Side-chain swaps in an antibody Fv modelled against a BetR domain-containing protein

The target was a BetR domain-containing protein from Micrococcales: MDKNRVTKQIARRVSSAIADRGFDVQSVAQAADITTPDLTDRLQGRVEFEVDVLVRVGGFMRFPVTRFMEVAA

The starting binder was this antibody Fv: VH: QVQLQETGGGLVQPGGSMKISCVTSGFTSDFYYISWVRQSPGKGLEWVAEIIIYSSGSTTYYAPSVKGRFTVSRDDSQNMVYLQMNNLRAEDTGIYYCAQGDDYYFGMQYWGQGTTVTVSS VL: DIVLTQTPLTLPVSPGQRATISCRASQSLSGSGISGLNWYQQKPGQPPKLLVHAASNLASGVPARFSGSGSGTDFTLTIHPVEPEDFATYYCQQASQIPLTFGGGTKLEIK

A model of the two together, with the target as the first chain:
Amino acid sequence: MDKNRVTKQIARRVSSAIADRGFDVQSVAQAADITTPDLTDRLQGRVEFEVDVLVRVGGFMRFPVTRFMEVAA
Amino acid sequence: QVQLQETGGGLVQPGGSMKISCVTSGFTSDFYYISWVRQSPGKGLEWVAEIIIYSSGSTTYYAPSVKGRFTVSRDDSQNMVYLQMNNLRAEDTGIYYCAQGDDYYFGMQYWGQGTTVTVSS
Amino acid sequence: DIVLTQTPLTLPVSPGQRATISCRASQSLSGSGISGLNWYQQKPGQPPKLLVHAASNLASGVPARFSGSGSGTDFTLTIHPVEPEDFATYYCQQASQIPLTFGGGTKLEIK
């Protein structure tokens, strides 16, 4: 419940950052050292983002990891 | 207070190897970046490599000019970040700085004084 | 790689005057409300010192006479009024994508 909301919220924020920063999903997956299907599962909220994946995505895009993890109560 | 200091520079022949170190202190965050930046009269400032350090691990990135030749690593017990440089070339000559930033600044807020690496026959 | 072109290469000014330094990027550095463009000052024998991050945010302890502006591909650093301690070389640096890259520098000189 709260877990599922948090997972989907993080997925939405990562998806928005990818689009707004002009990256493509394949390049981001490669930088995160996961497959494109695996990244897609996480972007769609089907699987939680692991911390190490979030760090790799944020580092590659030069986007603050803390903005991905901000959760509204 | 964050402080950084590089050590280990010197003279090395082309094709040789050298390991330089960055001693770090005063960090208050479990999440921070250490970048290696070099400077030479011919090429100015050049970002070389980076390690992102977080509570459960680290991630590294490299400039194309050094990828495959340089490796960044760390020793948590010694507050040390290392740059292993292999197959060195004349164009690797310069002053090497370690610099620290975090995701708030995205810039390199704290810098060491630099260590000189000279690659010459 | 993103190429940053700084102009001018050398900028002679007198203390009290305004100095304007330009940085042009080969592609946009802006997105999600962030412009990944930083400015550094470097004096001889010293490491670079961060002045501005994210195009317009002054780093801690930097005097208000420094300001950064711009978005997309065009950015400026302005110093007004120029003080004697401001004569140095200024570099822009993009933090929008890896590899991080620097401009070639602008040397601010006494006129």

The target site combined helical residues, including D20, R21, V55, R56 and V65, with loop residues F23, R62, F63 and P64. Target R62 formed a salt bridge with heavy-chain E50. Numbering runs sequentially along each chain, not by an antibody scheme. All complexes were computed, and all binding outcomes were predicted from them rather than measured.

The first design swapped heavy-chain F to E at position 106 and light-chain I to W at position 98. Both original residues lay against target R62, and F106 also met F63 and P64. The design came out far behind the starting sequence in the prediction. No reliable pose emerged, perhaps because glutamate suited the nonpolar patch poorly or tryptophan crowded it.

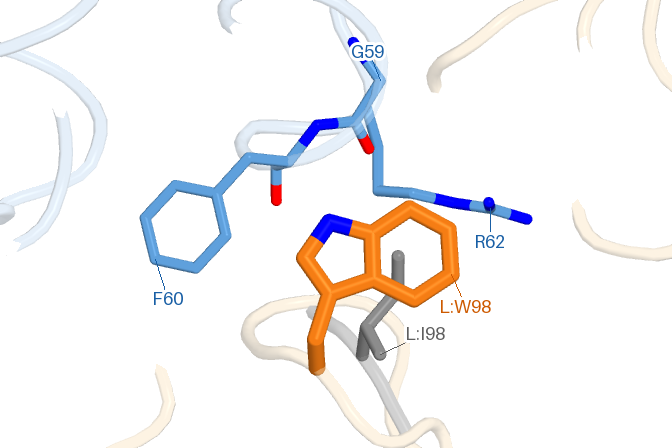
Light-chain I to W at position 98, with the old side chain gray, the new one orange and target G59, F60 and R62 blue. These views use one predicted model apiece and draw its polar contacts as dashes; a bond that most other predictions lack is treated as absent in the text.

Two light-chain swaps followed, G to M at position 31 and S to G at position 96. The glycine had grazed target D20 and R21, and the serine R21, F23, M61 and R62. The modelled interaction got much weaker. Placement became uncertain, possibly because moving glycines altered the loops' shapes.

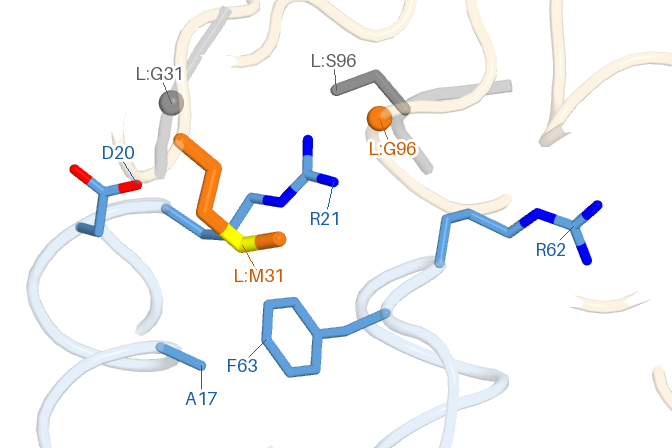
Light-chain M31 and G96 with target A17, D20, R21, R62 and F63.

In the heavy chain, S to G at position 56 accompanied T to I at position 59. S56 had no consistent contact, while T59 rested on target R56. This design came out ahead in the prediction and became the parent sequence. I59 reached target V55 as well as R56, suggesting better hydrophobic packing, although G56, still without steady contact, may have contributed.

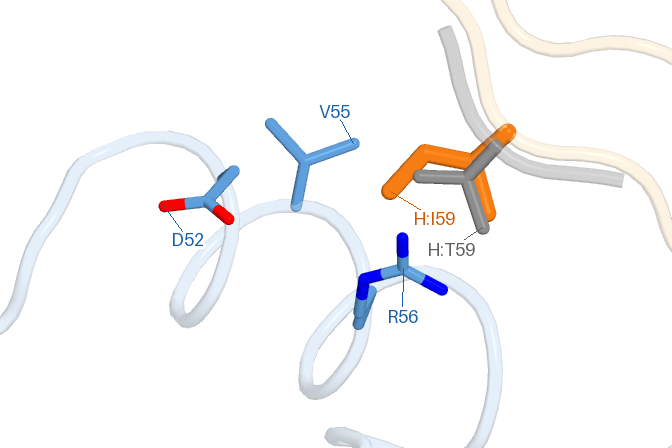
Heavy-chain I59 replacing threonine, with target D52, V55 and R56.

Next came heavy-chain I to H at position 52 and F to V at position 106. I52 had contacted target V55, and F106 target R62 and F63. The design greatly underperformed the parent sequence in silico. It found no dependable pose, plausibly because both swaps reduced nonpolar surface.

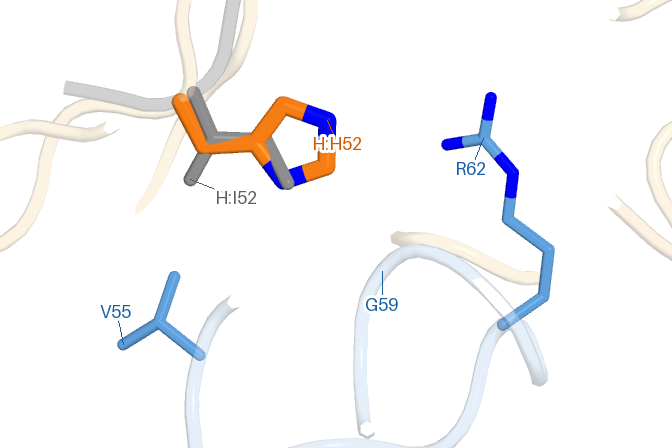
Heavy-chain H52 replacing isoleucine, with target V55, G59 and R62.

Heavy-chain I to W at position 52, against target V55, was paired with light-chain G to D at position 31, at the edge of target D20 and R21. The pair fell far behind in the prediction. The complex was unresolved; tryptophan may have been too large, or the light-chain loop may have needed glycine.

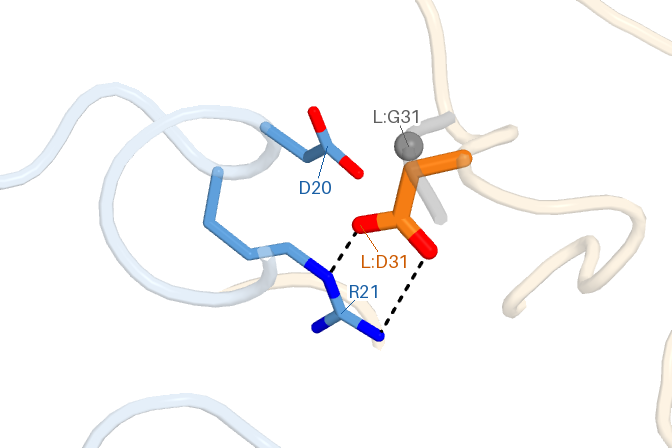
Light-chain D31 replacing glycine, with target D20 and R21.

Another design combined heavy-chain Y to D at position 54 with F to W at position 106. The tyrosine had covered target V51, D52 and V55, and the phenylalanine R62 and F63. It performed about level in silico and was not adopted. The binder docked differently: D54 met target P64 and V65, hydrogen-bonding to the latter's backbone, and W106 met target R21 and F23. The tie therefore said little about either swap in the original pose.

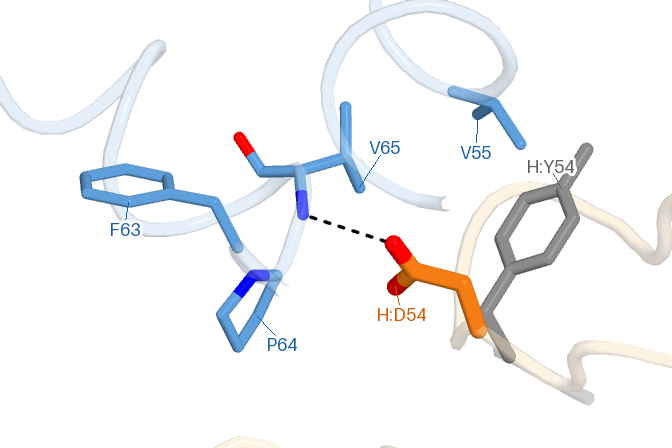
Heavy-chain D54 replacing tyrosine, the parent overlaid on the variant's pose, with target V55, F63, P64 and V65.

Heavy-chain F to I at position 31 and light-chain I to W at position 98 replaced residues touching target V55 and V65, and R62, respectively. The modelled interaction weakened sharply. No pose was trustworthy, and the recurrence of W98 pointed tentatively to its bulk.

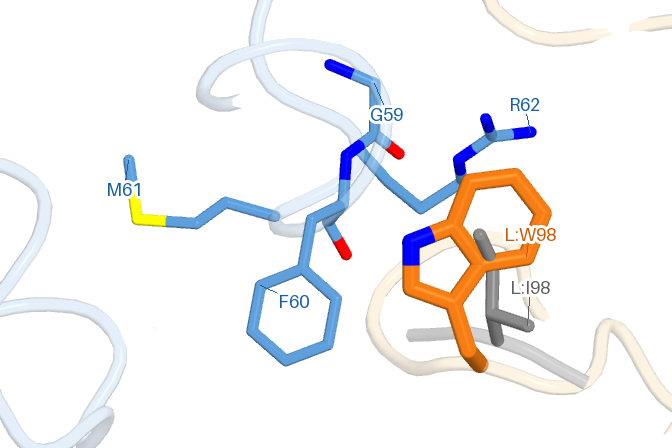
Light-chain W98 replacing isoleucine, overlaid on the parent pose, with target G59, F60, M61 and R62.

Heavy-chain F to V at position 31, again at target V55 and V65, came with light-chain S to D at position 32. S32 had touched target F63 and hydrogen-bonded to D20 and, through its backbone, R67. The prediction was essentially unchanged, and the parent sequence stayed. D32 formed a salt bridge with target R21, which also gained a hydrogen bond from light-chain S35. These gains may have offset lost packing, as V31 only brushed target T66 and light-chain L100 left target R62.

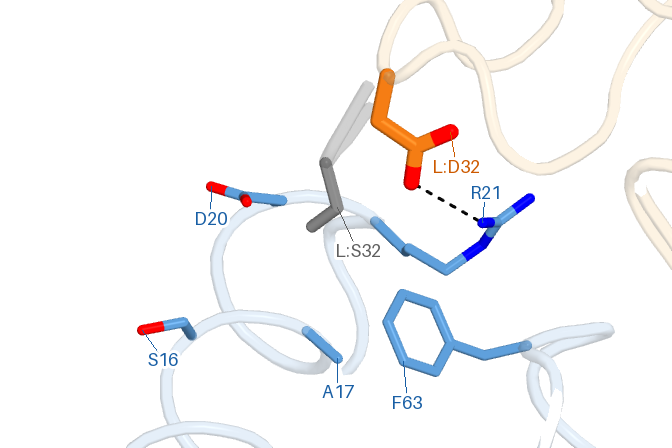
Light-chain D32 replacing serine, with target S16, A17, D20, R21 and F63.

The next swaps were heavy-chain Y to H at position 54, over target V51, D52 and V55, and light-chain G to Q at position 33, which skimmed target R67. The design underperformed badly in silico. It could not be placed reliably; histidine perhaps covered the valines less well, or glutamine strained the loop.

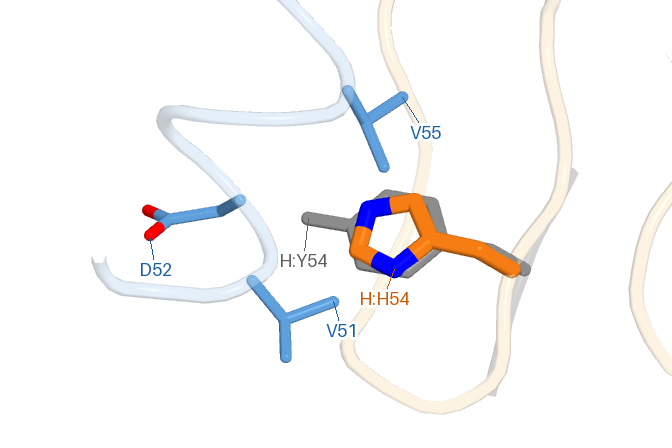
Heavy-chain H54 replacing tyrosine, with target V51, D52 and V55.

Heavy-chain Y to M at position 54, on that same patch, was joined by light-chain Q to W at position 97, marginally touching target R62. This design came out behind in the prediction. In an altered pose, M54 kept only target V55, while W97 reached target D24, Q26 and S27, apparently too little compensation.

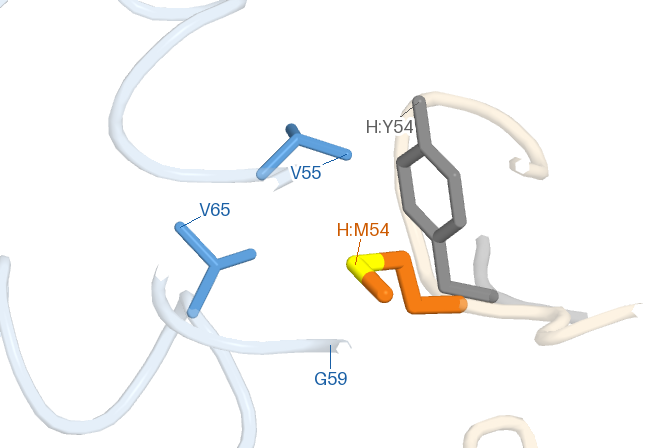
Heavy-chain M54 replacing tyrosine, the parent overlaid on the variant's pose, with target V55, G59 and V65.

Heavy-chain Y to D at position 104 was tested with light-chain A to S at position 95. Y104 lacked steady contacts, and A95 grazed target R21 and R62. The modelled interaction got stronger, and both swaps entered the parent sequence. D104 just reached target P64 and S95 kept the same light contacts, which did not explain the gain.

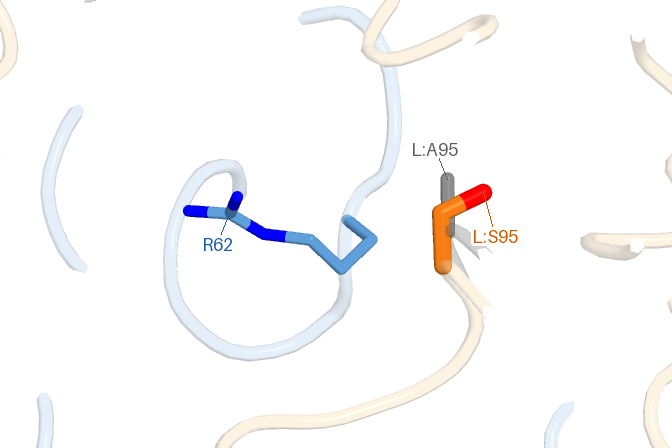
Light-chain S95 replacing alanine, with target R62.

Those lightly touching residues then changed again, by heavy-chain D to Y at position 104 and light-chain S to K at position 95. The design finished far behind in the prediction, without a credible pose. Because earlier parents had docked with Y104, lysine was the likelier cause, placing a long, positive side chain near target R21 and R62.

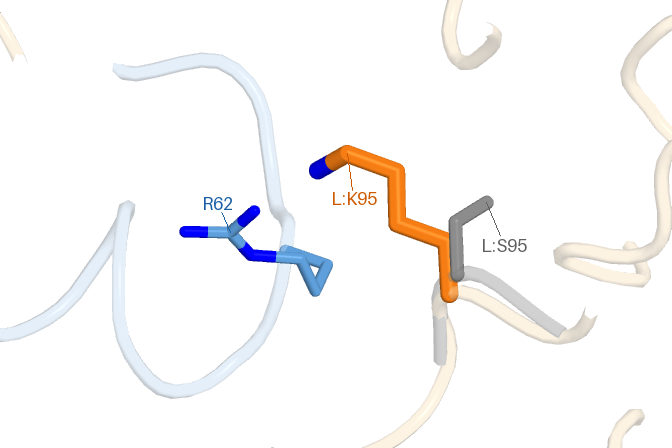
Light-chain K95 replacing serine, overlaid on the parent pose, with target R62.

Heavy-chain Y to W at position 105 accompanied light-chain S to R at position 32. Y105 had lain across target G58, G59, R62 and F63, while S32 engaged target D20, F63 and R67. The modelled interaction became much weaker. W105 traded target G58 for P64, R32 merely grazed target D20, and light-chain I34 lost target R67. Losing the serine's hydrogen bonds without a substitute may have mattered.

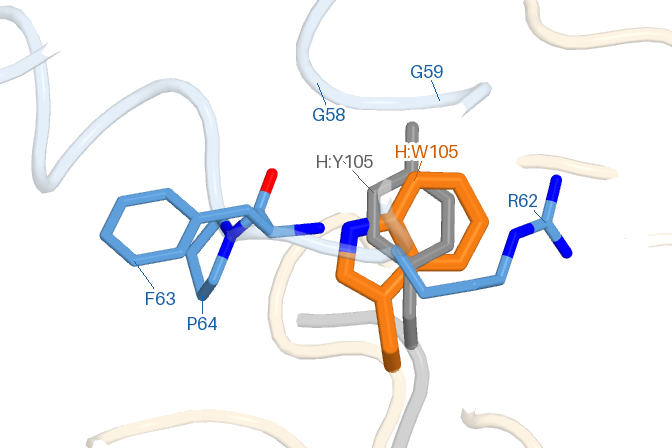
Heavy-chain W105 replacing tyrosine, with target G58, G59, R62, F63 and P64.

A further design made heavy-chain D to T at position 103 and light-chain S to F at position 96. D103 had brushed target P64, V65 and T66, and the S96 backbone had hydrogen-bonded to target R21. It outperformed the parent sequence by a wide margin in silico and replaced it. F96 settled against target R21 and F23, and the light-chain G31 backbone gained a hydrogen bond to R21. T103 only skimmed target P64, while heavy-chain I59 lost target V55 and light-chain I34 lost target R67. Aromatic packing was a plausible source of the gain, though neither swap was tested alone.

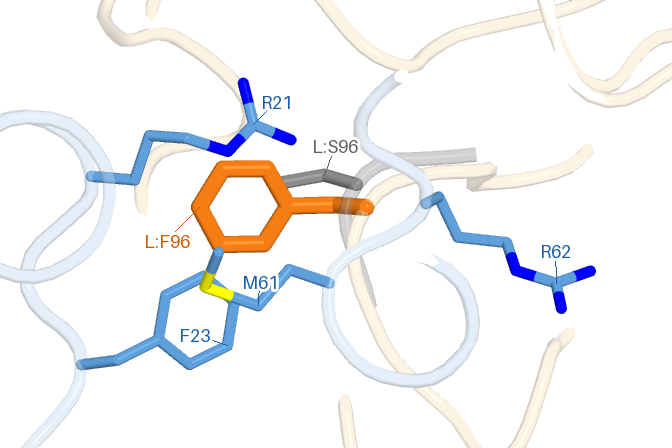
Light-chain F96 replacing serine, with target R21, F23, M61 and R62.

Heavy-chain Y to V at position 33 and light-chain L to F at position 100 both bordered target R62, the tyrosine loosely and the leucine closely. The design came out far behind in the prediction. Its pose was uncertain, suggesting that the space around this arginine tolerated little reshaping.

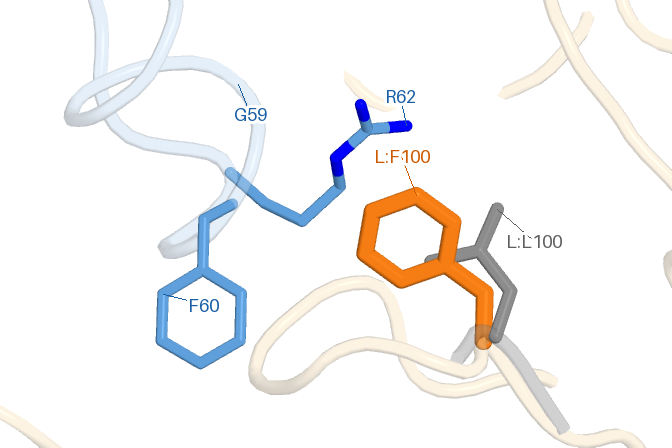
Light-chain F100 replacing leucine, overlaid on the parent pose, with target G59, F60 and R62.

Heavy-chain D to S at position 104 was combined with light-chain I to L at position 34. D104 had grazed target P64 and T66, and I34 had covered target F63 and P64. The modelled interaction held about steady, and neither swap was kept. S104 still brushed P64, while L34 retained F63 and exchanged P64 for a hydrogen bond from its backbone to target R21, seemingly an even trade.

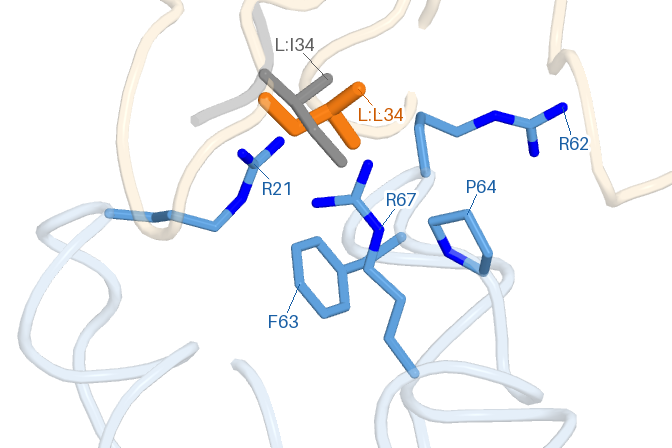
Light-chain L34 replacing isoleucine, with target R21, R62, F63, P64 and R67.

In the light chain, S to Y at position 30 came with I to W at position 98. S30 had skimmed target D20 and R21; I98 lay against target F60 and R62, with a backbone-to-backbone hydrogen bond to F60. The design underperformed severely in silico. As with every W98 variant, no reliable pose formed, consistent with crowding.

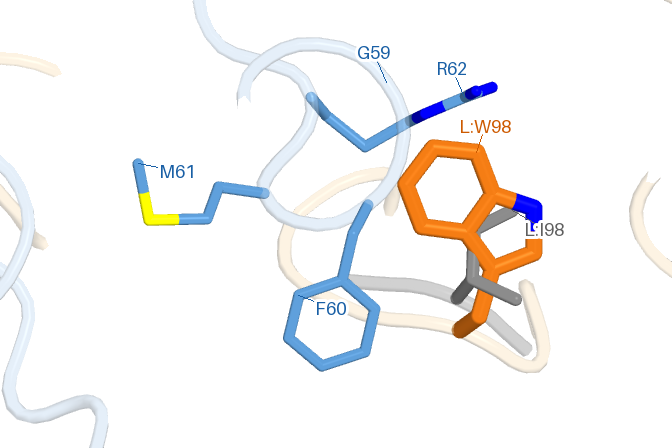
Light-chain W98 replacing isoleucine, overlaid on the parent pose, with target G59, F60, M61 and R62.

Light-chain G to R at position 31 and F to D at position 96 altered the glycine bonded to target R21 and the ring covering R21 and F23. The modelled interaction got far weaker. Docking was unresolved, perhaps reflecting lost aromatic packing or lost glycine flexibility.

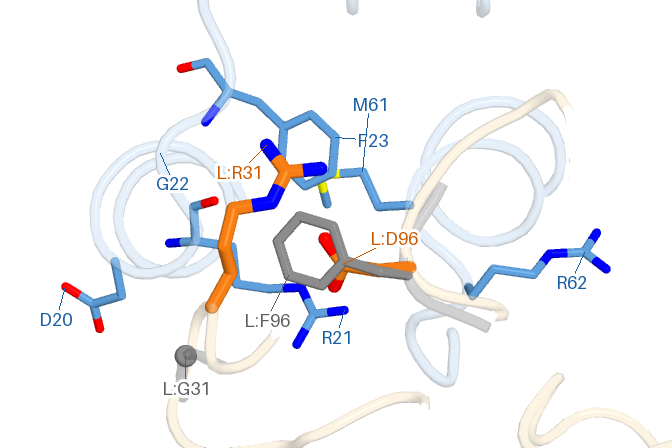
Light-chain R31 and D96, overlaid on the parent pose, with target D20, R21, G22, F23, M61 and R62.

The best design carried heavy-chain G56, I59, T103 and D104 with light-chain S95 and F96. It came out far ahead of the start in the prediction, with a confidently modelled interface: VH: QVQLQETGGGLVQPGGSMKISCVTSGFTSDFYYISWVRQSPGKGLEWVAEIIIYSGGSITYYAPSVKGRFTVSRDDSQNMVYLQMNNLRAEDTGIYYCAQGDTDYFGMQYWGQGTTVTVSS VL: DIVLTQTPLTLPVSPGQRATISCRASQSLSGSGISGLNWYQQKPGQPPKLLVHAASNLASGVPARFSGSGSGTDFTLTIHPVEPEDFATYYCQQSFQIPLTFGGGTKLEIK

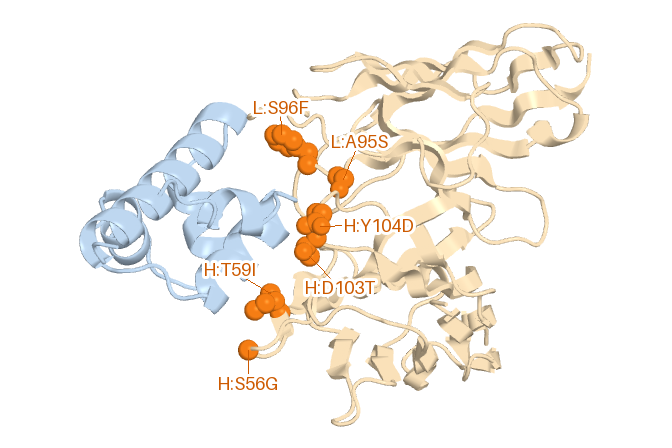
The whole final complex, with the target pale blue, the binder pale orange and side chains differing from the start as orange spheres.

Overall, the predictions favored enclosing target R62 with acidic heavy-chain E50, aromatic heavy-chain F106 and aliphatic light-chain I98 and L100. Along the target helix bearing V55 and R56, they favored nonpolar or aromatic heavy-chain F31, I52, Y54 and I59, with Y61 hydrogen-bonding to the target backbone. In the light chain, they favored aromatic F96 against target R21 and F23, small G31 and S32 for hydrogen bonds to target R21 and D20, and an aliphatic residue at 34 against target F63. They disfavored designs with larger light-chain residues at 31, 98 or 100, positive charge at light-chain 32 or 95, rings at heavy-chain 52, or no ring at heavy-chain 106. Because swaps came in pairs, these single-position preferences remained inferences.